# Mutating an antibody Fv against CheW

The target is the chemotaxis protein CheW from Sphingomonadales.

Target sequence: MQDLYLIVEVAGQRAALPACYVESVVEVEDIAPVPCAPPHVFGLFALRSRVLTVIDTIAALGEGRSAAGEKQAVIVTVDGHLYGLLVDNVDDVVAIEAAPAQPRALLSPGWVRFSTGVLEHEGQPLLLIDVPAMIAGPLDLAA

Starting Fv, numbered sequentially along each chain: VH: QITLKESGPTLVKPTQTLTLTCTFSGFSSLDNLYPRSWIRQPPGKALEWLASIKGLTVKTYNPSLKSRLTVTKDTSKNQVVLTMTNMDPVDTATYYCARLDLWDFDYWGQGTLVTVSS VL: DIQMTQSPSSLSTSVGDRVTITCRASQDIDNQLAWYQQKPGKAPKLLIYNASTLQSGVASRFSGSGSGTDFTFTISSLQPEDVATYFCQQDLSEPYTFGQGTKLEIK

Here is the predicted structure of the unmutated complex.
């Protein structure tokens, strides 16, 4: 079954987002911090007067934190709510017919948690991001 | 230069199925993220949103017409196709293809008038 | 479905006059409203989104205001090229719905 994917770069890794979640790609700045927010939440952003939660994808993956300043975000809808996923780069939108495969290489713990499989495009692997899981963030295990 | 162009029959008979094609050009590959939509305008009446397709698989339809509508997209041909079954004279309208950017229609085709008459 | 009601249905006025068109939503849509211009025989053109934000390339004589259920579209000084039909649209939720339009003519 063919589907469309947005190719991005997150924490130095080429990855794919299912286009069905994606509303837009925007540049964001002046993101308002949220006191006591979970570690993967970067802040709040107003897009055309609609407030959305900005997700620090690098922090979600356990790879550090996104720098301050101007950023690219992929705007997604999950369960009727808008979120911005921070990305390092946005590349292209591609159609991929093959179903995602299981990863054959060792993934970091963050990528194990937040990917649903591997797509192949032009002979290169793309980690398929689990968008709802990335938004929910790291599980709060037995805290 | 971004353009959308509707094509298809201009006259159909009652009960027939209408098939309209929207061809889009001048868009970047990233544009494939944005929903393509069909909107119609009966003569002298308000615009009516019919359907949208996002990506290849996410399709939404006006609930009042959902049983009669099918929308599909072919990115290799840069085309979106609307099929509307069981046409009736009240469906006489100009049919537009448009792009939805976030929540507003920022690019429109010229439209094609479809007359439904015996 | 959210119904959009415009008034007046038609308006005839002079070049240089201020034009006011209103739009009412059947429920609270916050500021999720757009205005379109449609000239005879042509496709609609987006003028204003988010109730009051001008689309790029749109002349500053056009403006919009309002929130909730009552919205206003204004042309500060009517020009001959502004002869058209004007529509509001709610962009809060599907099905996206449009006002019936206001036909603007010059005396």
């Amino acid at each position: 079954m063919q589907d469309l994917y947005l190719i991005v770069e997150v924490a130095g890794q080429r990855a794919a987002l299912p286009a069905c979640y994606v509303e837009s790609v925007v540049e964001v700045e002046d993101i308002a911090p949220v006191p006591c927010a979970p570690p993967h939440v970067f802040g709040l952003f107003a897009l055309r007067s609609r407030v959305l939660t900005v997700i620090d994808t690098i922090a979600a993956l356990g790879e550090g934190r996104s720098a301050a300043g101007e950023k690219q975000a992929v705007i997604v809808t999950v369960d009727g709510h808008l979120y911005g996923l921070l990305v390092d780069n946005v590349d292209d939108v591609v159609a991929i017919e093959a179903a995602p495969a299981q990863p054959r290489a060792l993934l970091s713990p963050g990528w194990v948690r937040f990917s649903t499989g591997v797509l192949e495009h032009e002979g290169q692997p793309l980690l398929l991001i689990d968008v709802p899981a990335m938004i929910a963030g790291p599980l709060d295990l037995a805290a | 230069q971004i353009t959308l162009k509707e094509s298809g029959p201009t006259l159909v008979k009652p009960t027939q199925t209408l098939t309209l094609t929207c061809t889009f050009s001048g868009f970047s590959s990233l544009d494939n993220l944005y929903p393509r939509s069909w909107i119609r305008q009966p003569p002298g009446k308000a615009l009516e949103w019919l359907a949208s397709i996002k990506g290849l698989t996410v399709k939404t339809y006006n609930p009042s017409l959902k049983s009669r509508l099918t929308v599909t997209k072919d990115t290799s041909k840069n085309q979106v196709v609307l099929t509307m079954t069981n046409m009736d004279p009240v469906d006489t309208a100009t049919y537009y293809c448009a792009r939805l950017d976030l929540w507003d229609f920022d690019y429109w085709g010229q439209g094609t008038l479809v007359t439904v008459s015996s | 479905d959210i119904q959009m009601t415009q008034s007046p249905s038609s308006l005839s006025t002079s070049v240089g006059d201020r034009v006011t068109i209103t739009c009412r939503a059947s429920q609270d849509i916050d500021n999720q409203l757009a205005w379109y211009q449609q000239k005879p025989g042509k496709a609609p053109k987006l003028l204003i989104y988010n109730a009051s934000t001008l689309q790029s390339g749109v002349a500053s004589r056009f403006s919009g205001s309002g929130s909730g259920t009552d919205f206003t579209f204004t042309i500060s000084s009517l020009q001959p090229e502004d002869v058209a039909t004007y529509f509001c649209q709610q962009d809060l939720s599907e099905p996206y719905t449009f006002g019936q339009g206001t036909k603007l003519e010059i005396k």

All structures and binding changes here are computed predictions, not measurements.

## VL Asn50→Asp

What does a negative charge do in CDR-L2? VL Asn50→Asp is predicted to stabilize the complex, and this candidate replaces the starting design as the reference.

The asparagine rests against CheW Arg48 and hydrogen-bonds to its backbone, whereas the aspartate only grazes Arg48 and Ser49. Elsewhere, VH Leu56 and Thr57 gain hydrogen bonds to CheW Asp3. An acid plausibly suits the neighboring arginine, though the local contacts alone don't explain the gain.

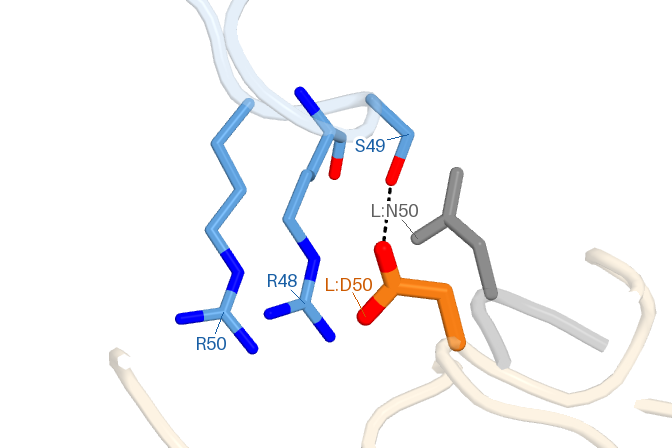
VL Asn50→Asp, with the old side chain in gray, the new one in orange, and CheW Arg48, Ser49 and Arg50 in blue. Here and below, any dashes link polar atoms that lie close in one sampled model; the description keeps to bonds found in a majority of the models.

## VH Gly55→Ala

Does one methyl group in CDR-H2 matter? The calculation favors VH Gly55→Ala, so it joins the reference.

Glycine makes only faint contact with CheW Asp3 and Leu4. Alanine settles against the target's helical Ala19 and Cys20, probably adding a little nonpolar packing while stiffening the loop.

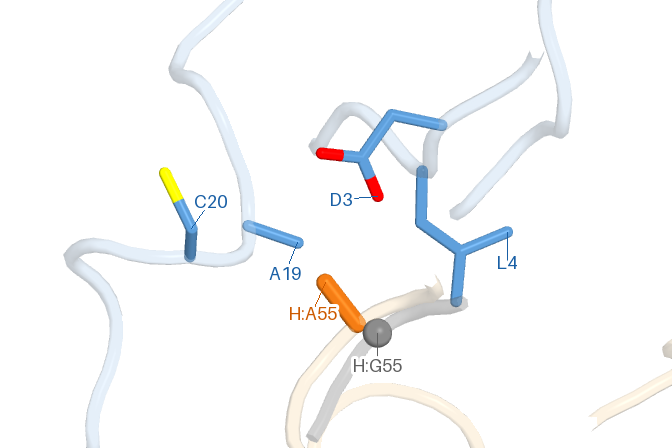
VH Gly55→Ala beside CheW Asp3, Leu4, Ala19 and Cys20.

## VH Asn32→Asp

How does an amide-to-acid swap fare in CDR-H1? VH Asn32→Asp leaves predicted binding about the same and is not kept.

The asparagine brushes CheW Leu4 and Val93, and the aspartate sits more closely against Leu4. Neither nonpolar neighbor offers the charge a partner, which may be why little changes.

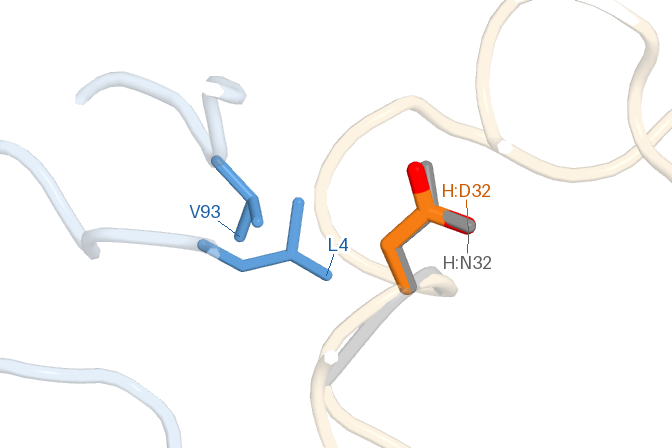
VH Asn32→Asp with CheW Leu4 and Val93.

## VH Lys54→Gly

What if CDR-H2 does without this lysine side chain? VH Lys54→Gly underperforms badly in silico, and the lysine stays.

In the reference, it forms a salt bridge with CheW Glu23, lies against Cys20 and hydrogen-bonds to that residue's backbone. Glycine has neither the reach nor the charge for this. The candidate cannot be placed reliably on the target, so the loss of those contacts is an inference.

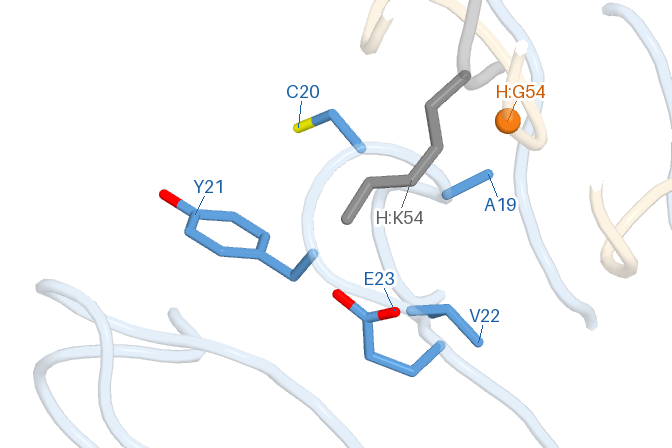
VH Lys54→Gly alongside CheW Ala19 through Glu23.

## VH Leu102→Arg

How does CDR-H3 respond to a positive charge? VH Leu102→Arg is strongly disfavored by the calculation and is set aside.

The leucine nestles among CheW Glu23, Ser24, Leu47 and Arg48. No trustworthy arrangement emerges for the mutant, but a long, charged side chain probably fits poorly between the target's nonpolar Leu47 and positive Arg48.

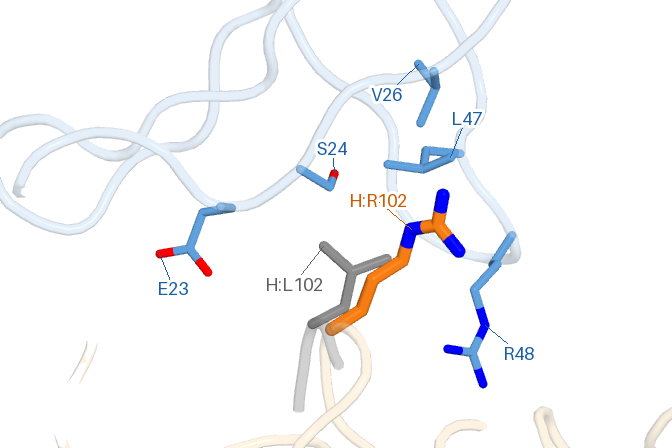
VH Leu102→Arg among CheW Glu23, Ser24, Val26, Leu47 and Arg48.

## VH Trp103→Leu + VH Asp104→Glu

What about resizing the next two CDR-H3 residues? VH Trp103→Leu + VH Asp104→Glu is predicted to destabilize the complex greatly, so neither is retained.

Tryptophan covers CheW Arg50 and Leu82, while leucine reaches only Arg50. Glutamate preserves the aspartate's salt bridge to CheW Arg48. That arginine gains a bridge to VH Asp101 but loses one that VL Asp50 makes in the current reference. Losing the broad aromatic ring may be costly, although the two mutations cannot be judged separately.

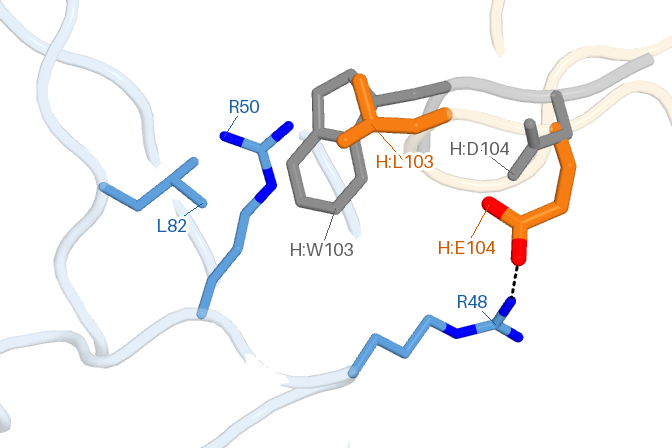
VH Trp103→Leu + VH Asp104→Glu with CheW Arg48, Arg50 and Leu82.

## VH Leu30→Ile

Does side-chain branching matter at this CDR-H1 position? VH Leu30→Ile performs on a par with the reference in silico, and leucine remains.

Leucine touches CheW Val90 and Asp92, and isoleucine keeps only Asp92. Nearby, VH Leu33 picks up CheW Ala19 and VH Tyr34 hydrogen-bonds to CheW Ser24, perhaps offsetting the loss.

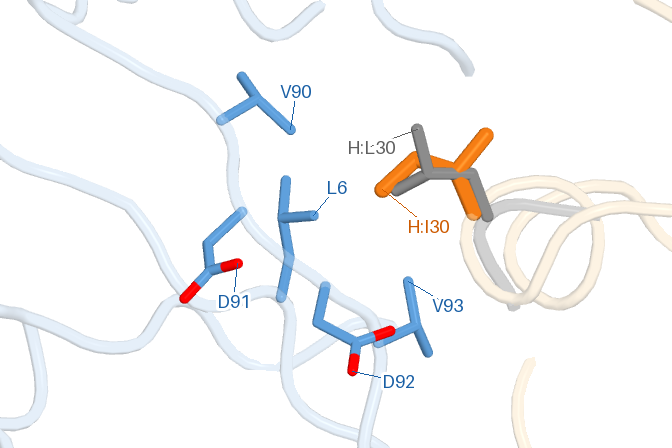
VH Leu30→Ile near CheW Leu6 and Val90 through Val93.

## VH Leu30→Trp

And a much larger side chain in the same place? The calculation disfavors VH Leu30→Trp, leaving the reference unchanged.

Tryptophan keeps CheW Val90 and trades Asp92 for Leu6 and Val25, while VH Leu102 loses touch with CheW Ser24. Since isoleucine is tolerated, bulk is a likely problem: the ring may reach new nonpolar surface at the expense of the overall fit.

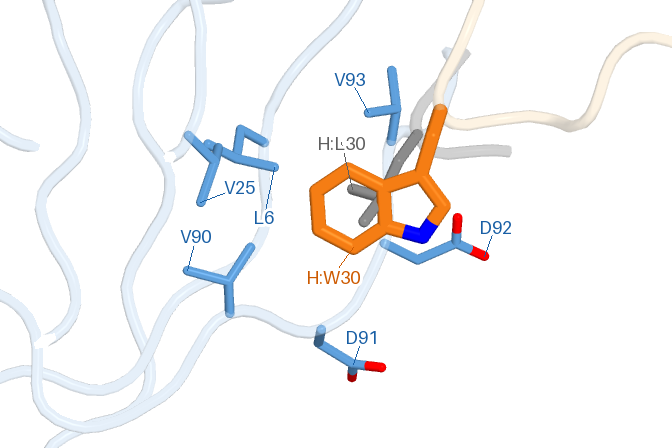
VH Leu30→Trp near CheW Leu6, Val25, Val90 and Asp92.

## VL Asn31→Val

What happens when a polar CDR-L1 residue turns nonpolar? VL Asn31→Val is roughly neutral in the calculation and is not adopted.

Asparagine hydrogen-bonds to CheW Ser49, which valine merely skims. VL Asp50 takes over bonding to that serine, and VL Asp91 gains a backbone hydrogen bond to CheW Arg50, so the neighbors appear to compensate.

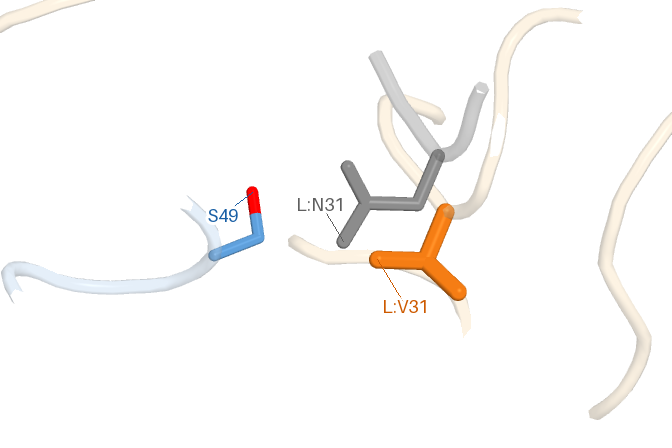
VL Asn31→Val next to CheW Ser49.

## VH Ala55→Asp + VH Leu56→Glu

How do two adjacent acids fare in CDR-H2? VH Ala55→Asp + VH Leu56→Glu underperforms by a wide margin in silico and is dropped.

VH position 55 shifts from CheW Ala19 and Cys20 to Leu4. The VH leucine lies along CheW Gln2, Asp3 and Leu4, but its replacement scarcely reaches Met1. VH Lys54 also loses its hold on CheW Cys20 and Glu23. Negative charges probably suit this partly nonpolar, partly acidic surface poorly, though either mutation could dominate.

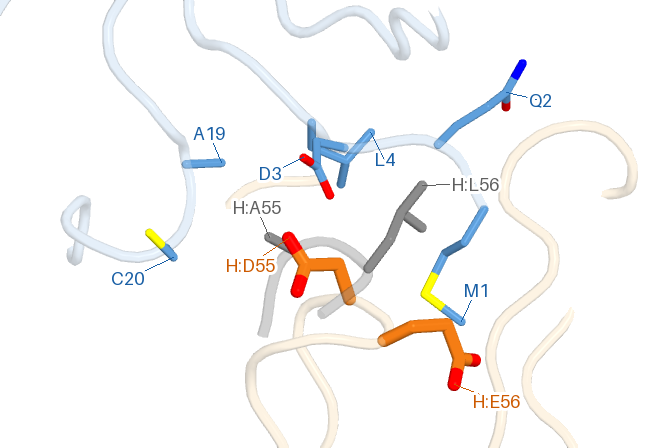
VH Ala55→Asp + VH Leu56→Glu with CheW Met1 through Leu4, Ala19 and Cys20.

## VH Leu33→Phe + VL Asp50→Tyr

What do aromatic rings in CDR-H1 and CDR-L2 do together? VH Leu33→Phe + VL Asp50→Tyr is predicted to destabilize the complex severely, and the reference stands.

VH Leu33 normally meets a hydrophobic patch of CheW Leu6, Val22 and Val93, and VL Asp50 pairs with CheW Arg48. Phenylalanine might crowd the patch, and tyrosine removes the charge. With two mutations and no dependable model of the complex, the cause stays open.

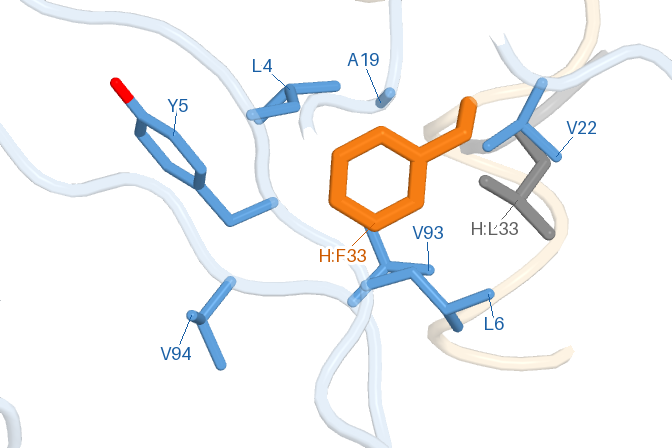
VH Leu33→Phe, overlaid on the reference pose, with CheW residues including Leu6, Val22 and Val93.

## VH Leu56→Asn

What does a neutral, polar side chain do at this CDR-H2 position? VH Leu56→Asn underperforms in silico, so leucine is kept.

Asparagine still touches CheW Leu4 and hydrogen-bonds to the backbone of Gln2, but it lacks leucine's wider contact across Gln2 and Asp3. VH Thr57 also lets go of CheW Asp3, and framework VH Thr75 of CheW Leu4. The new hydrogen bond apparently cannot make up for looser packing along the target's N-terminus.

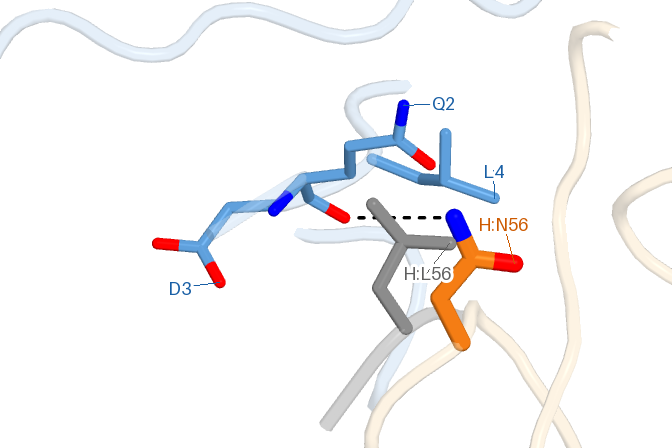
VH Leu56→Asn beside CheW Gln2, Asp3 and Leu4.

## VH Tyr34→His + VL Asp91→Glu

What comes of a smaller ring in CDR-H1 and a longer acid in CDR-L3? VH Tyr34→His + VL Asp91→Glu outperforms the reference in silico, and both mutations are carried forward.

Tyrosine only grazes CheW Ser24, and histidine has no consistent target contact. The aspartate's salt bridge to CheW Arg50 gives way to a glutamate bridge to Arg48, plus a backbone hydrogen bond to Arg50. Meanwhile, VH Leu102 loses contact with CheW Glu23 and Ser24. The acid's extra reach may help, but neither mutation is tested alone.

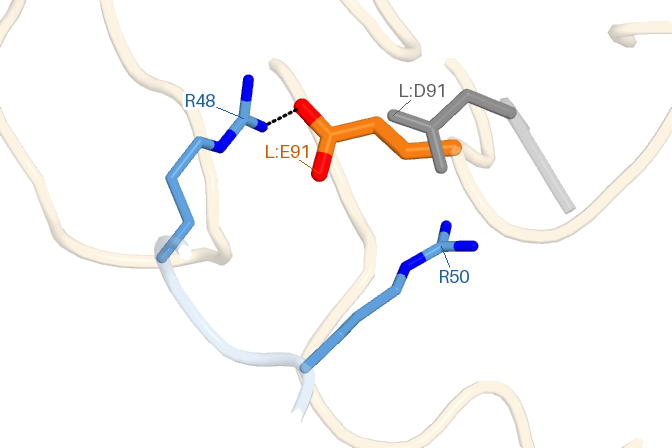
VL Asp91→Glu with CheW Arg48 and Arg50.

## VH Leu102→Ala

What if the CDR-H3 leucine shrinks but stays nonpolar? The calculation heavily disfavors VH Leu102→Ala, and it is not kept.

Leucine now rests only on CheW Leu47, which alanine is probably too short to reach, though the candidate's placement is uncertain. Together with the arginine result, this suggests that both size and hydrophobicity matter here.

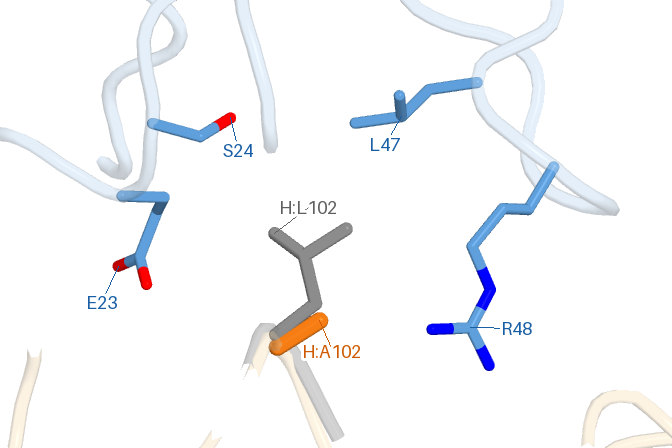
VH Leu102→Ala, overlaid on the reference pose, with CheW Glu23, Ser24, Leu47 and Arg48.

## The resulting design

The best design combines VH Tyr34→His + VH Gly55→Ala + VL Asn50→Asp + VL Asp91→Glu. It far outperforms the starting Fv in silico, and its interface is predicted with confidence.

Final sequence: VH: QITLKESGPTLVKPTQTLTLTCTFSGFSSLDNLHPRSWIRQPPGKALEWLASIKALTVKTYNPSLKSRLTVTKDTSKNQVVLTMTNMDPVDTATYYCARLDLWDFDYWGQGTLVTVSS VL: DIQMTQSPSSLSTSVGDRVTITCRASQDIDNQLAWYQQKPGKAPKLLIYDASTLQSGVASRFSGSGSGTDFTFTISSLQPEDVATYFCQQELSEPYTFGQGTKLEIK

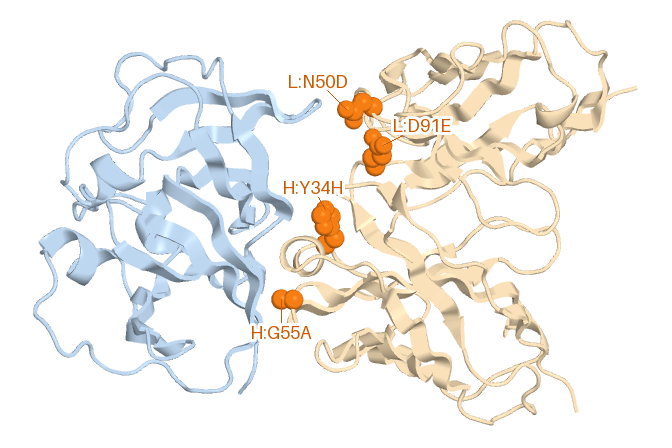
The whole complex, with CheW in pale blue, the Fv in pale orange and side chains that differ from the start as orange spheres.

## What CheW wants from a binder

Around CheW Arg48 and Arg50, the predictions favor acids backed by broad packing. VH Asp104, VL Asp50 and VL Glu91 all form salt bridges with Arg48, while VH Trp103 covers both arginines and CheW Leu82. Beside them, VH position 102 appears to need a leucine-sized hydrophobe against CheW Leu47.

In CDR-H2, they favor positive VH Lys54 for CheW Glu23, small VH Ala55 against CheW Ala19 and Cys20, and nonpolar VH Leu56 along the target's N-terminus. In CDR-H1, VH Leu33 supplies aliphatic contact with CheW Val22 and Val93.

Isoleucine at VH 30, aspartate at VH 32 and valine at VL 31 are tolerated. The predictions argue against removing the VH Lys54 side chain, putting alanine or arginine at VH 102, making VH 56 polar or placing tryptophan at VH 30. They also disfavor, as pairs, acids at VH 55 and 56, aromatics at VH 33 and VL 50, and leucine and glutamate at VH 103 and 104.